# A minibinder against a pseudouridine synthase domain protein

The target was a pseudouridine synthase RsuA/RluA-like domain-containing protein from Verrucomicrobiota, possibly a single domain of it.

Target sequence: MLNNNEAPLVVLEDFLSWILFEDNDLLVLDKPAWLVCHPSKNGPWSSLVGVTKEYLGVDSIHLVSRLDRETSGVVMLAKHRKAASFWQKGVEQRNVRRQYLAILKGEMTEESEISTFIGNDPDSKVFVKQRVTQESRKSQKAITCFEPLKFGNGHTFCRVTTKTGRKHQIRVHANYIGHEIIGDKLYGSSDSYYLSFCQGGWSDKWIKELGMKRQALHGNKLAHQENGQNFSAPLPSDMKEYLKKSVGWQPKEVEEVIKGAGQELSCR

Its site lay mostly near the N-terminus, where acidic E13, D14 and E22 mingled with hydrophobic L12, L16, I19, L20 and F21. A later helix supplied Y55. The binder was a helical miniprotein of 78 residues.

Starting design: SRLIRALEGILRVHQNQRAAGSPQALPVAKKPLRLLFGHQLRKTGEQRFAEWYAAVETMSPDELERFMEAAIAQVKRE

Co-folded model of the target and the binder:
């Protein structure tokens, strides 16, 4: 996987294949894990927002939800301020449910709800790094529910729901509870992978420690509880292949657990 | 191929919106199809994309669905 400066430009056919839903108010996409949401200096075809503006023929678009560059899955863009305000208010009022699927290191046998404060990590040389910290003006409450769907061979396939949307929240909380996300270059054994990746891109020797070229985190559902709108993105093939080939779970078991991941959340 | 994946994506959205019965979503597939076919015409020069570009404008939702299924089948045979 290439860093931002080396990432390929979006191809129109690929962008069209990512569309999950579109109406007069919204465009909902299944974002690939190599594409940043926000515009970059490499032109409009180098970011999700930039490509969307080109597709719609507009000068502005409202990014209602975002995913980290290496997180795949559902991203919602509002075509006008009224739609953006509705969905943003829904997020603030906890009327928007978000579900993720993650592959975690280690075997998590019971579901848990993690409620902490998250803020910048002043002890890290990585400027963007976050950590669990004390309540302060510089930290925000973050609530994450982890529901293990299957575990074995040193791994957990986990359904994750969030009640808040803090920077890197799931990744920080997974590391905090001792079950880091597979492939995470920042939250795990070392943050030096992140810096090295930013400078020179992926190194094949990292696969032994990281397991995947990107973090195994996928935003697979986004729903509004009051108006009934919901959007789903299927588990991407790289995460499926990791479960089958690297974790060594039988293909039939993998497909069964993925099917079950569509069921209602047990954590509130 | 990318063309097949794009057509399949557009078809999926079209089918989902028809199942939901949202009148304001119809015919949402026309814009992405015309963009795709215009792009394909510029890229390949194939006259069929000019014909498809023009044809989708007047199609009903039922016609669009059948059209997309036929186009996917045709491209897959190639």
């Amino acid at each position: 996987m290439l860093n931002n400066n080396e990432a390929p430009l979006v191809v129109l056919e690929d962008f069209l294949s990512w569309i999950l839903f579109e109406d007069n108010d919204l465009l909902v996409l299944d974002k690939p894990a190599w594409l940043v949401c926000h515009p970059s200096k490499n032109g409009p075809w180098s970011s999700l927002v930039g490509v969307t503006k080109e597709y719609l023929g507009v000068d502005s678009i409202h990014l209602v939800s975002r995913l980290d560059r290496e997180t795949s899955g559902v991203v919602m863009l509002a075509k006008h301020r009224k739609a953006a305000s509705f969905w943003q208010k829904g997020v603030e009022q906890r009327n928007v449910r978000r579900q993720y699927l993650a592959i975690l290191k280690g075997e998590m046998t019971e579901e848990s709800e993690i409620s902490t404060f998250i803020g910048n990590d002043p002890d890290s040389k990585v400027f963007v790094k976050q950590r669990v910290t004390q309540e302060s003006r510089k930290s925000q409450k973050a609530i994450t529910c982890f529901e293990p769907l299957k575990f074995g061979n040193g791994h957990t396939f986990c359904r994750v729901t969030t009640k808040t949307g803090r920077k890197h929240q799931i990744r920080v909380h997974a590391n905090y509870i001792g079950h880091e996300i597979i492939g995470d270059k920042l939250y795990g054994s070392s943050d030096s992978y992140y810096l090295s990746f930013c400078q020179g891109g992926w190194s094949d020797k990292w696969i032994k420690e990281l397991g995947m070229k990107r973090q195994a985190l996928h935003g697979n559902k986004l729903a509004h509880q009051e108006n009934g709108q919901n959007f789903s993105a299927p588990l991407p093939s790289d995460m499926k292949e990791y479960l089958k080939k690297s974790v060594g779970w039988q293909p039939k078991e993998v497909e069964e657990v993925i099917k079950g991941a569509g069921q209602e959340l047990s954590c509130r | 191929s990318r063309l097949i994946r794009a057509l399949e994506g557009i078809l999926r959205v079209h089918q989902n919106q028809r199942a939901a019965g949202s009148p304001q979503a119809l015919p949402v597939a026309k814009k992405p199809l015309r963009l795709l076919f215009g792009h394909q015409l510029r890229k390949t020069g194939e006259q069929r994309f000019a014909e498809w570009y023009a044809a989708v404008e007047t199609m009903s939702p039922d016609e669009l669905e059948r059209f997309m299924e036929a186009a996917i089948a045709q491209v897959k045979r190639e």

All structures and binding effects described here were computed rather than measured. Every change was made in the binder, and residues of the target are marked as such.

Trial 1. The changes R12->G and L36->A removed an arginine hydrogen-bonded to the backbone of target S17 and a leucine resting on target L16. Taken together, they were predicted to disfavor binding strongly. The variant could not be placed reliably on the target. Lost hydrophobic bulk and a helix loosened by glycine were both plausible causes.

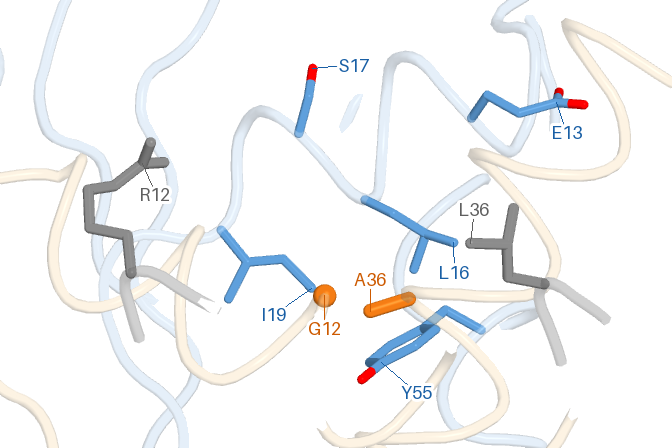
L36->A and R12->G overlaid on the earlier pose, with old side chains gray, new ones orange, and target residues, including L16 and S17, blue. Each close-up shows one of several predicted models, with close polar atoms joined by dashes; a bond that most other predictions lack is treated as absent in the text.

Trial 2. L3->K replaced a leucine that grazed target E13, and K31->I replaced a lysine hydrogen-bonded to the backbone of target Y55. In silico, affinity fell far below that of the starting design. No dependable binding mode emerged. An isoleucine side chain cannot donate a hydrogen bond, which may have contributed.

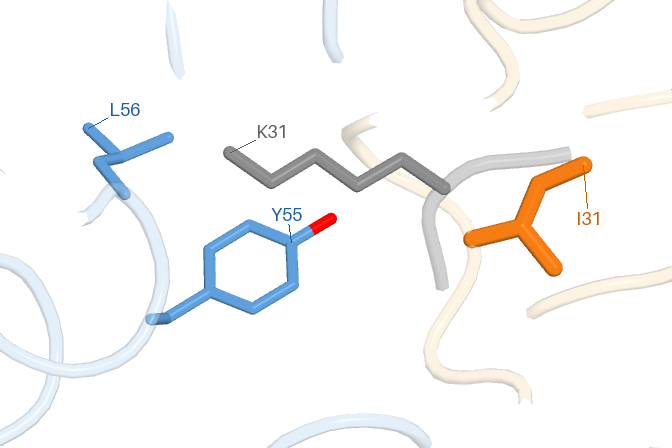
K31->I overlaid on the earlier pose, beside target Y55 and L56.

Trial 3. Q24->D altered a glutamine at the fringe of the target's D23–D25 loop, and L35->K altered a leucine lying against target Y55. In terms of predicted binding, the pair was a step backward. The new contacts were uncertain, but an acid near an acidic loop and a charge in place of a hydrophobic contact were both possible liabilities.

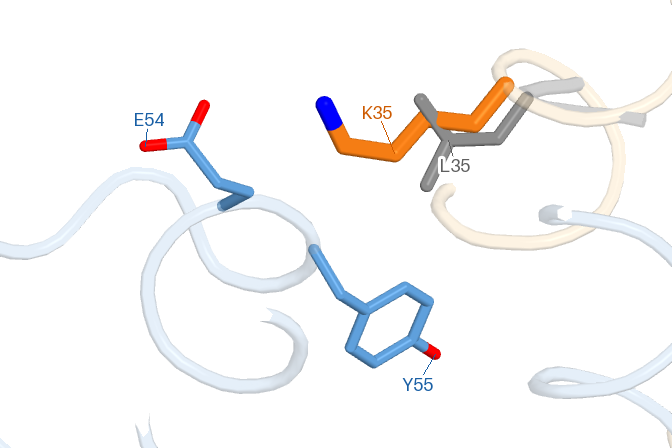
L35->K with target E54 and Y55.

Trial 4. R2->P, L3->Q and R5->F were combined with L35->K. Both arginines had formed salt bridges with target D14, and R2 had also touched target V11 and E13. L3 had skimmed target E13, and L35 had met target Y55. As a group, the changes were predicted to disfavor binding heavily, and the starting design was retained. The complex was poorly defined, perhaps because target D14 had lost its charged partners, although position 35 could also have mattered.

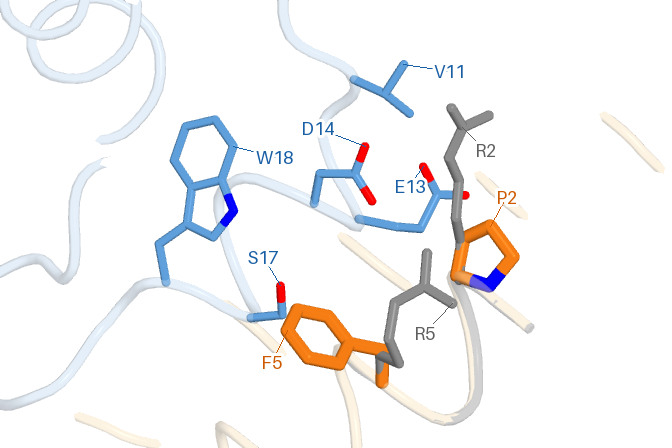
R2->P and R5->F overlaid on the earlier pose, near target V11, E13 and D14.

Trial 5. P32->N replaced a proline that scarcely reached target L16 and Y55, and Q40->Y replaced a glutamine hydrogen-bonded to target E13. Computed affinity improved greatly, and this variant became the best design so far. N32 settled against target L16 and Y55 and hydrogen-bonded to the latter, while Y40 kept the bond to target E13 and added packing. Binder K31 exchanged its bond to the backbone of target Y55 for one to the side chain and formed a salt bridge with target E22. Binder Q24 gained contact with target D23, while binder R12 released target S17. A closer fit along the second helix probably explained the gain, though neither change was tested alone.

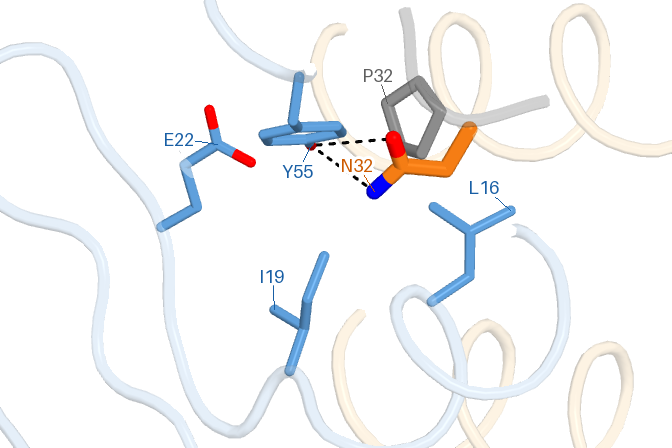
P32->N among target L16, I19, E22 and Y55.

Trial 6. S22->H changed a loop serine with no stable partner. K31->R changed the lysine that engaged target E22 and Y55 near the like charge of target K79. For predicted binding, the pair was an improvement, and both changes were carried forward. H22 lay against target F21. R31 lacked the salt bridge in this model but rested on target Y55, hydrogen-bonding to both its backbone and its side chain. Either the added ring contact or arginine's broader set of hydrogen-bond donors may have helped.

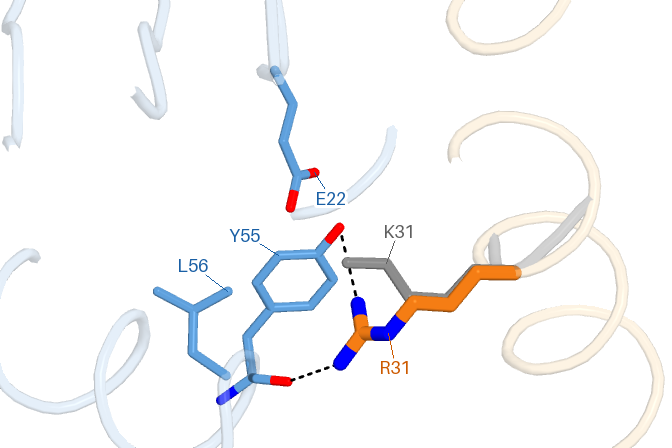
K31->R with target E22, Y55 and L56.

Trial 7. R2->M, V13->L, R31->K and L35->V were made together. R2 had contacted target E13 and paired with target D14, V13 had sat on target I19 and L20, and R31 and L35 had held target Y55. Jointly, the changes were expected to weaken binding greatly. The binder shifted: M2 met target E13 and S17, L13 met target Y55 and L56, K31 paired with target E54, and V35 touched target L12. Binder Q17 lost target F21 and E22. New contacts from the first helix to target L16 and Y55 apparently did not compensate for the original arrangement.

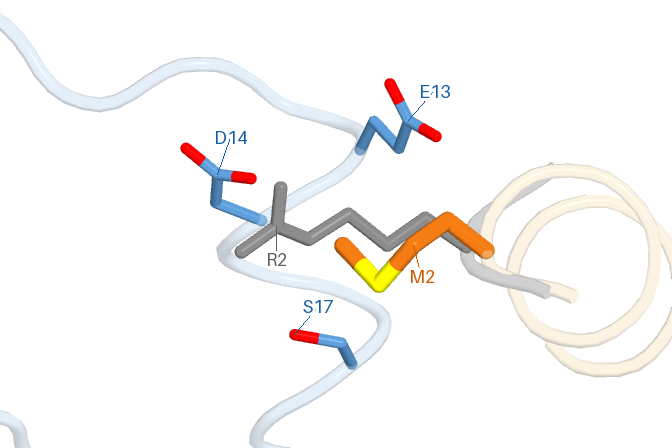
R2->M near target E13, D14 and S17, with the old binder overlaid on the new pose.

Trial 8. A6->S and Q24->S replaced an alanine touching target E13 and a glutamine that now lay against target D23 and N24. Modelled affinity declined sharply relative to the best design so far. S6 hydrogen-bonded to the backbone of target E13, and S24 to that of target E22 while still touching target D23. These contacts did not explain the decline, although a new hydrogen bond need not repay the cost of taking a hydroxyl out of water.

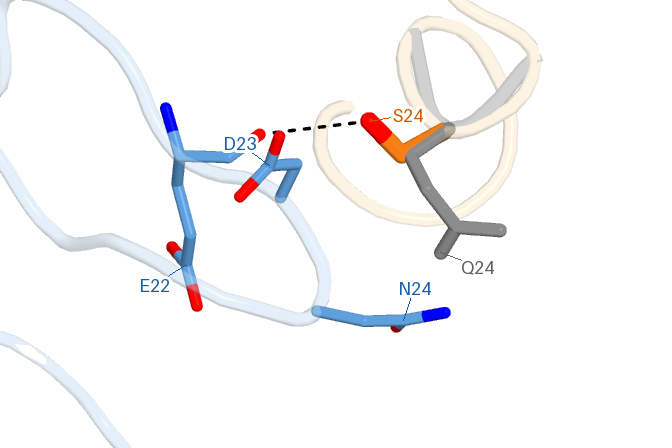
Q24->S with target E22, D23 and N24.

Trial 9. Q24->Y and R31->Q altered the glutamine on target D23 and N24 and the arginine bonded to target Y55. In terms of predicted binding, this was a large step backward. The binder moved, and Y24 touched and hydrogen-bonded to target N24, while Q31 hardly reached target Y55. The shorter, neutral glutamine probably could not do the arginine's work, though the bulky tyrosine may also have driven the shift.

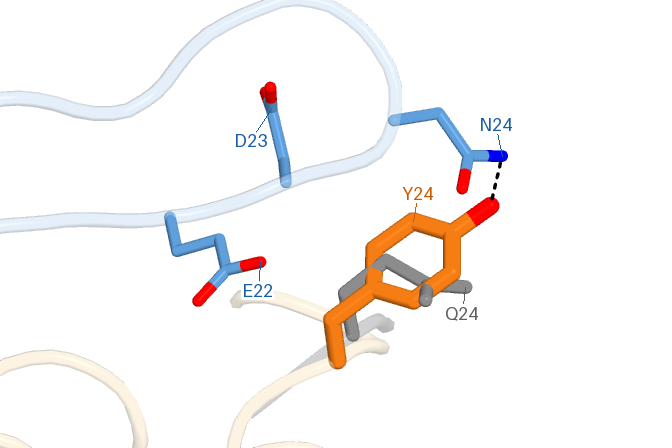
Q24->Y with target E22, D23 and N24.

Trial 10. Q24->L replaced the same glutamine, and H39->K replaced a histidine that touched target L12 and hydrogen-bonded to target E13. Taken as a pair, they were predicted to disfavor binding strongly. Neither new side chain held a lasting contact, and target E13 also lost its packing with binder L36 and its salt bridge with binder K43. Leucine seemed ill suited to the polar loop, and a positive charge at position 39 was apparently not enough to engage the glutamate.

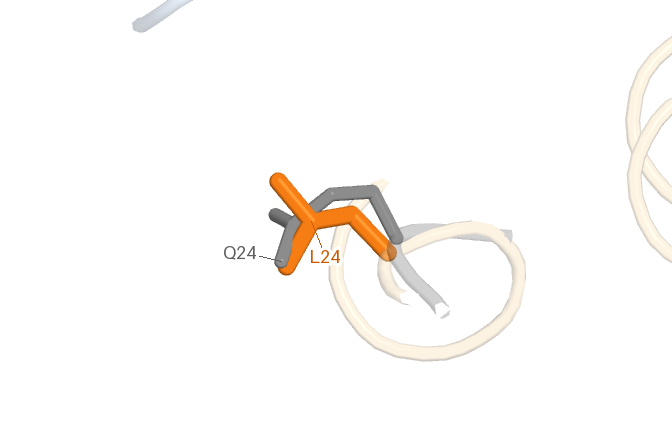
Q24->L, with the old binder overlaid on the new pose and no target residue in view.

Trial 11. V13->R, L36->E, H39->R and Y40->W were introduced. V13 had rested on target I19 and L20, L36 on target E13 and L16, and H39 on target L12, while H39 and Y40 both bonded to target E13. In silico, affinity dropped steeply. No trustworthy placement was found. Charges at two hydrophobic contacts, including an acid beside target E13, were a likely cause.

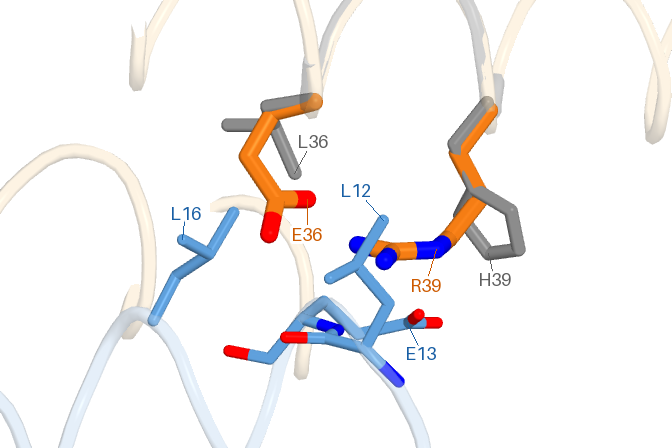
H39->R and L36->E overlaid on the earlier pose, near target L12, E13 and L16.

Trial 12. The changes were V13->L, H22->N, Q24->D and K76->E. V13 had contacted target I19 and L20, H22 target F21, and Q24 target D23 and N24, while K76 had no regular partner. For predicted binding, the set was a major setback. L13 kept the valine's partners, N22 bonded to the backbone of target E22, and E76 stayed free. D24 hydrogen-bonded to target N24 but lay against the like charge of target D23. Binder R2 lost its salt bridge to target D14, and binder L36 and H39 lost contacts with target E13. Repulsion and these losses plausibly outweighed the new bonds.

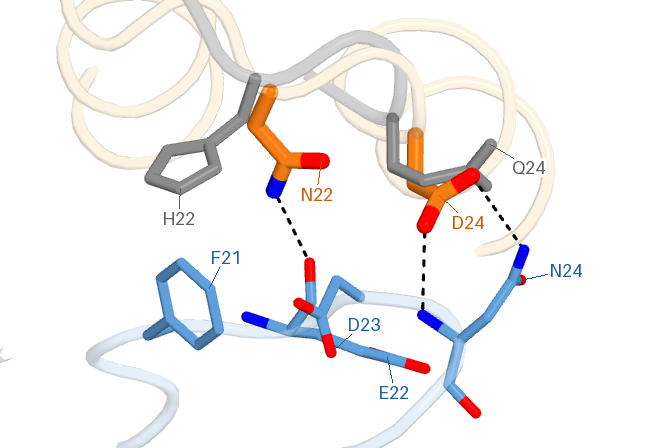
Q24->D and H22->N with target F21, E22, D23 and N24.

Trial 13. H39->R and Y40->F replaced residues hydrogen-bonded to target E13, the histidine also touching target L12. They came with R42->E and T58->G, at positions without persistent target contact. Taken together, the changes were predicted to favor binding, and all four entered the best design so far. R39 formed a salt bridge with target E13, F40 kept a ring against that glutamate, and binder R2 picked up target V11. The charge pair was a likely contributor, though it was not isolated. R39 had also appeared in trial 11, suggesting that its companions caused that loss.

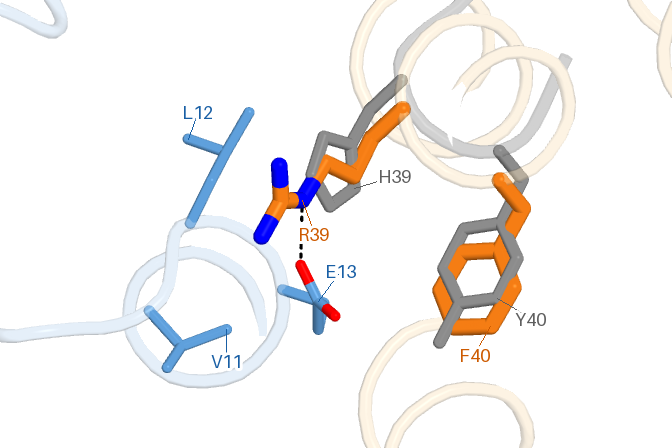
H39->R and Y40->F with target V11, L12 and E13.

Trial 14. Q24->M replaced the glutamine on target D23 and N24, and F40->Y the ring on target E13, while S60->D and A71->L altered positions outside the interface. Computed affinity fell far below that of the best design so far. M24, D60 and L71 made no sustained contact, and Y40 hydrogen-bonded to target E13. Since tyrosine had served in earlier leading designs, the lost loop contact was the likelier cause, although effects on the binder's fold remained possible.

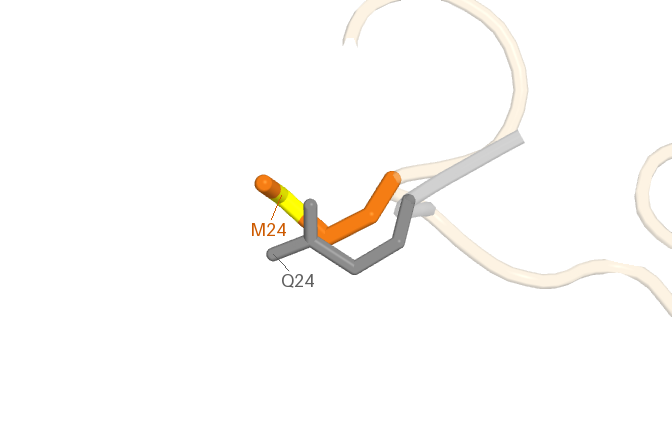
Q24->M, with the old binder overlaid on the new pose and no target residue in view.

Trial 15. R31->Y replaced an arginine that by now held target Y55 and formed a salt bridge with target E22, close to target K79. F40->H replaced the ring on target E13. In terms of modelled binding, the pair was a long step backward. The binder adopted a different pose, with Y31 unengaged and H40 only brushing target E13. Weakening both attachments at once may have dislodged the second helix.

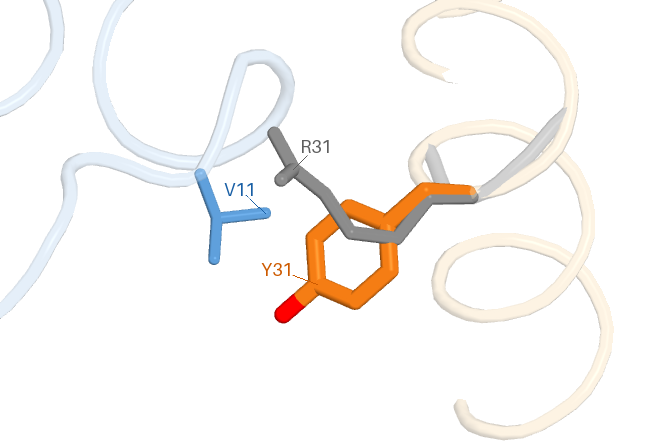
R31->Y and target V11, with the old binder overlaid on the new pose.

Trial 16. V13->W, V28->K, N32->W and R39->L were combined. V13 had lain on target I19 and L20, V28 on target E22, and N32 on target L16 and Y55, with a hydrogen bond to the latter. R39 had paired with target E13. Collectively, the changes were predicted to disfavor binding severely. No credible complex resulted. The tryptophans may have crowded spaces fitted to small residues, and leucine could not preserve the salt bridge.

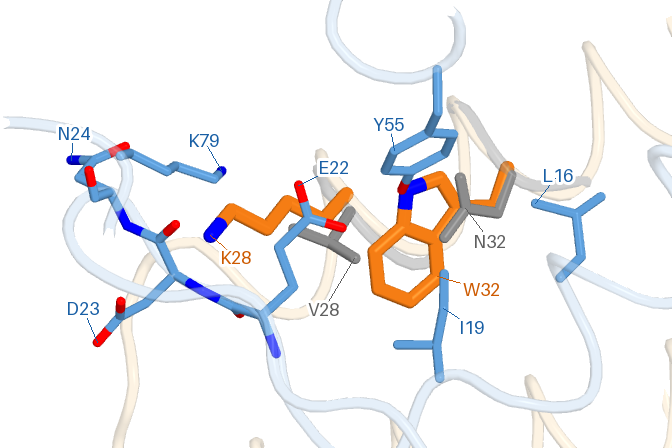
N32->W and V28->K overlaid on the earlier pose, near target L16, I19, E22 and Y55.

The best design overall came from trial 13, and its predicted binding was far better than that of the starting design. It carried S22->H, K31->R, P32->N, H39->R, Q40->F (by way of tyrosine), R42->E and T58->G.

Final design: SRLIRALEGILRVHQNQRAAGHPQALPVAKRNLRLLFGRFLEKTGEQRFAEWYAAVEGMSPDELERFMEAAIAQVKRE

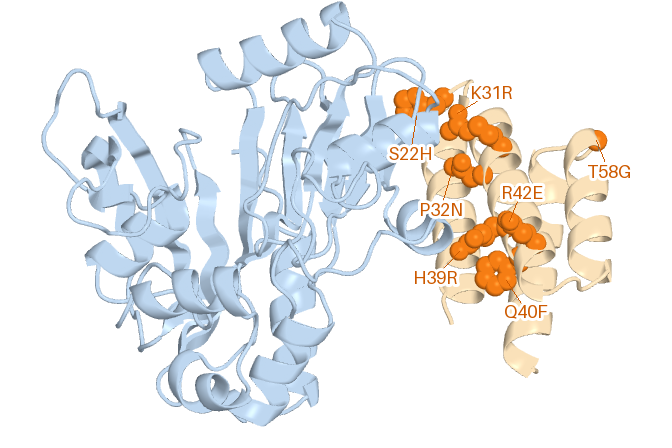
The final complex, with the target pale blue, the binder pale orange, and side chains that differ from the start as orange spheres.

Because every trial combined changes, the preferences of single positions remained inferences. The predictions favored a binder that met the target's acids with positive side chains: R2 and R5 at target D14, R39 and K43 at target E13, and R31 at target E22. Between these, they favored aliphatic packing, with V13 on target I19 and L20, L35 on target Y55, and L36 on target L16. They also favored hydrogen bonds from binder R31 and N32 to target Y55, and phenylalanine or tyrosine at binder position 40 against target E13. Binder Q17 and H22 covered target F21, and binder Q24 lay on target D23 and N24.

The predictions disfavored variants that put charges at binder positions 13, 35 or 36, enlarged V13, removed R2, or gave up the positive residue at position 31. Every variant that replaced binder Q24 also lost predicted affinity, even when it formed new hydrogen bonds.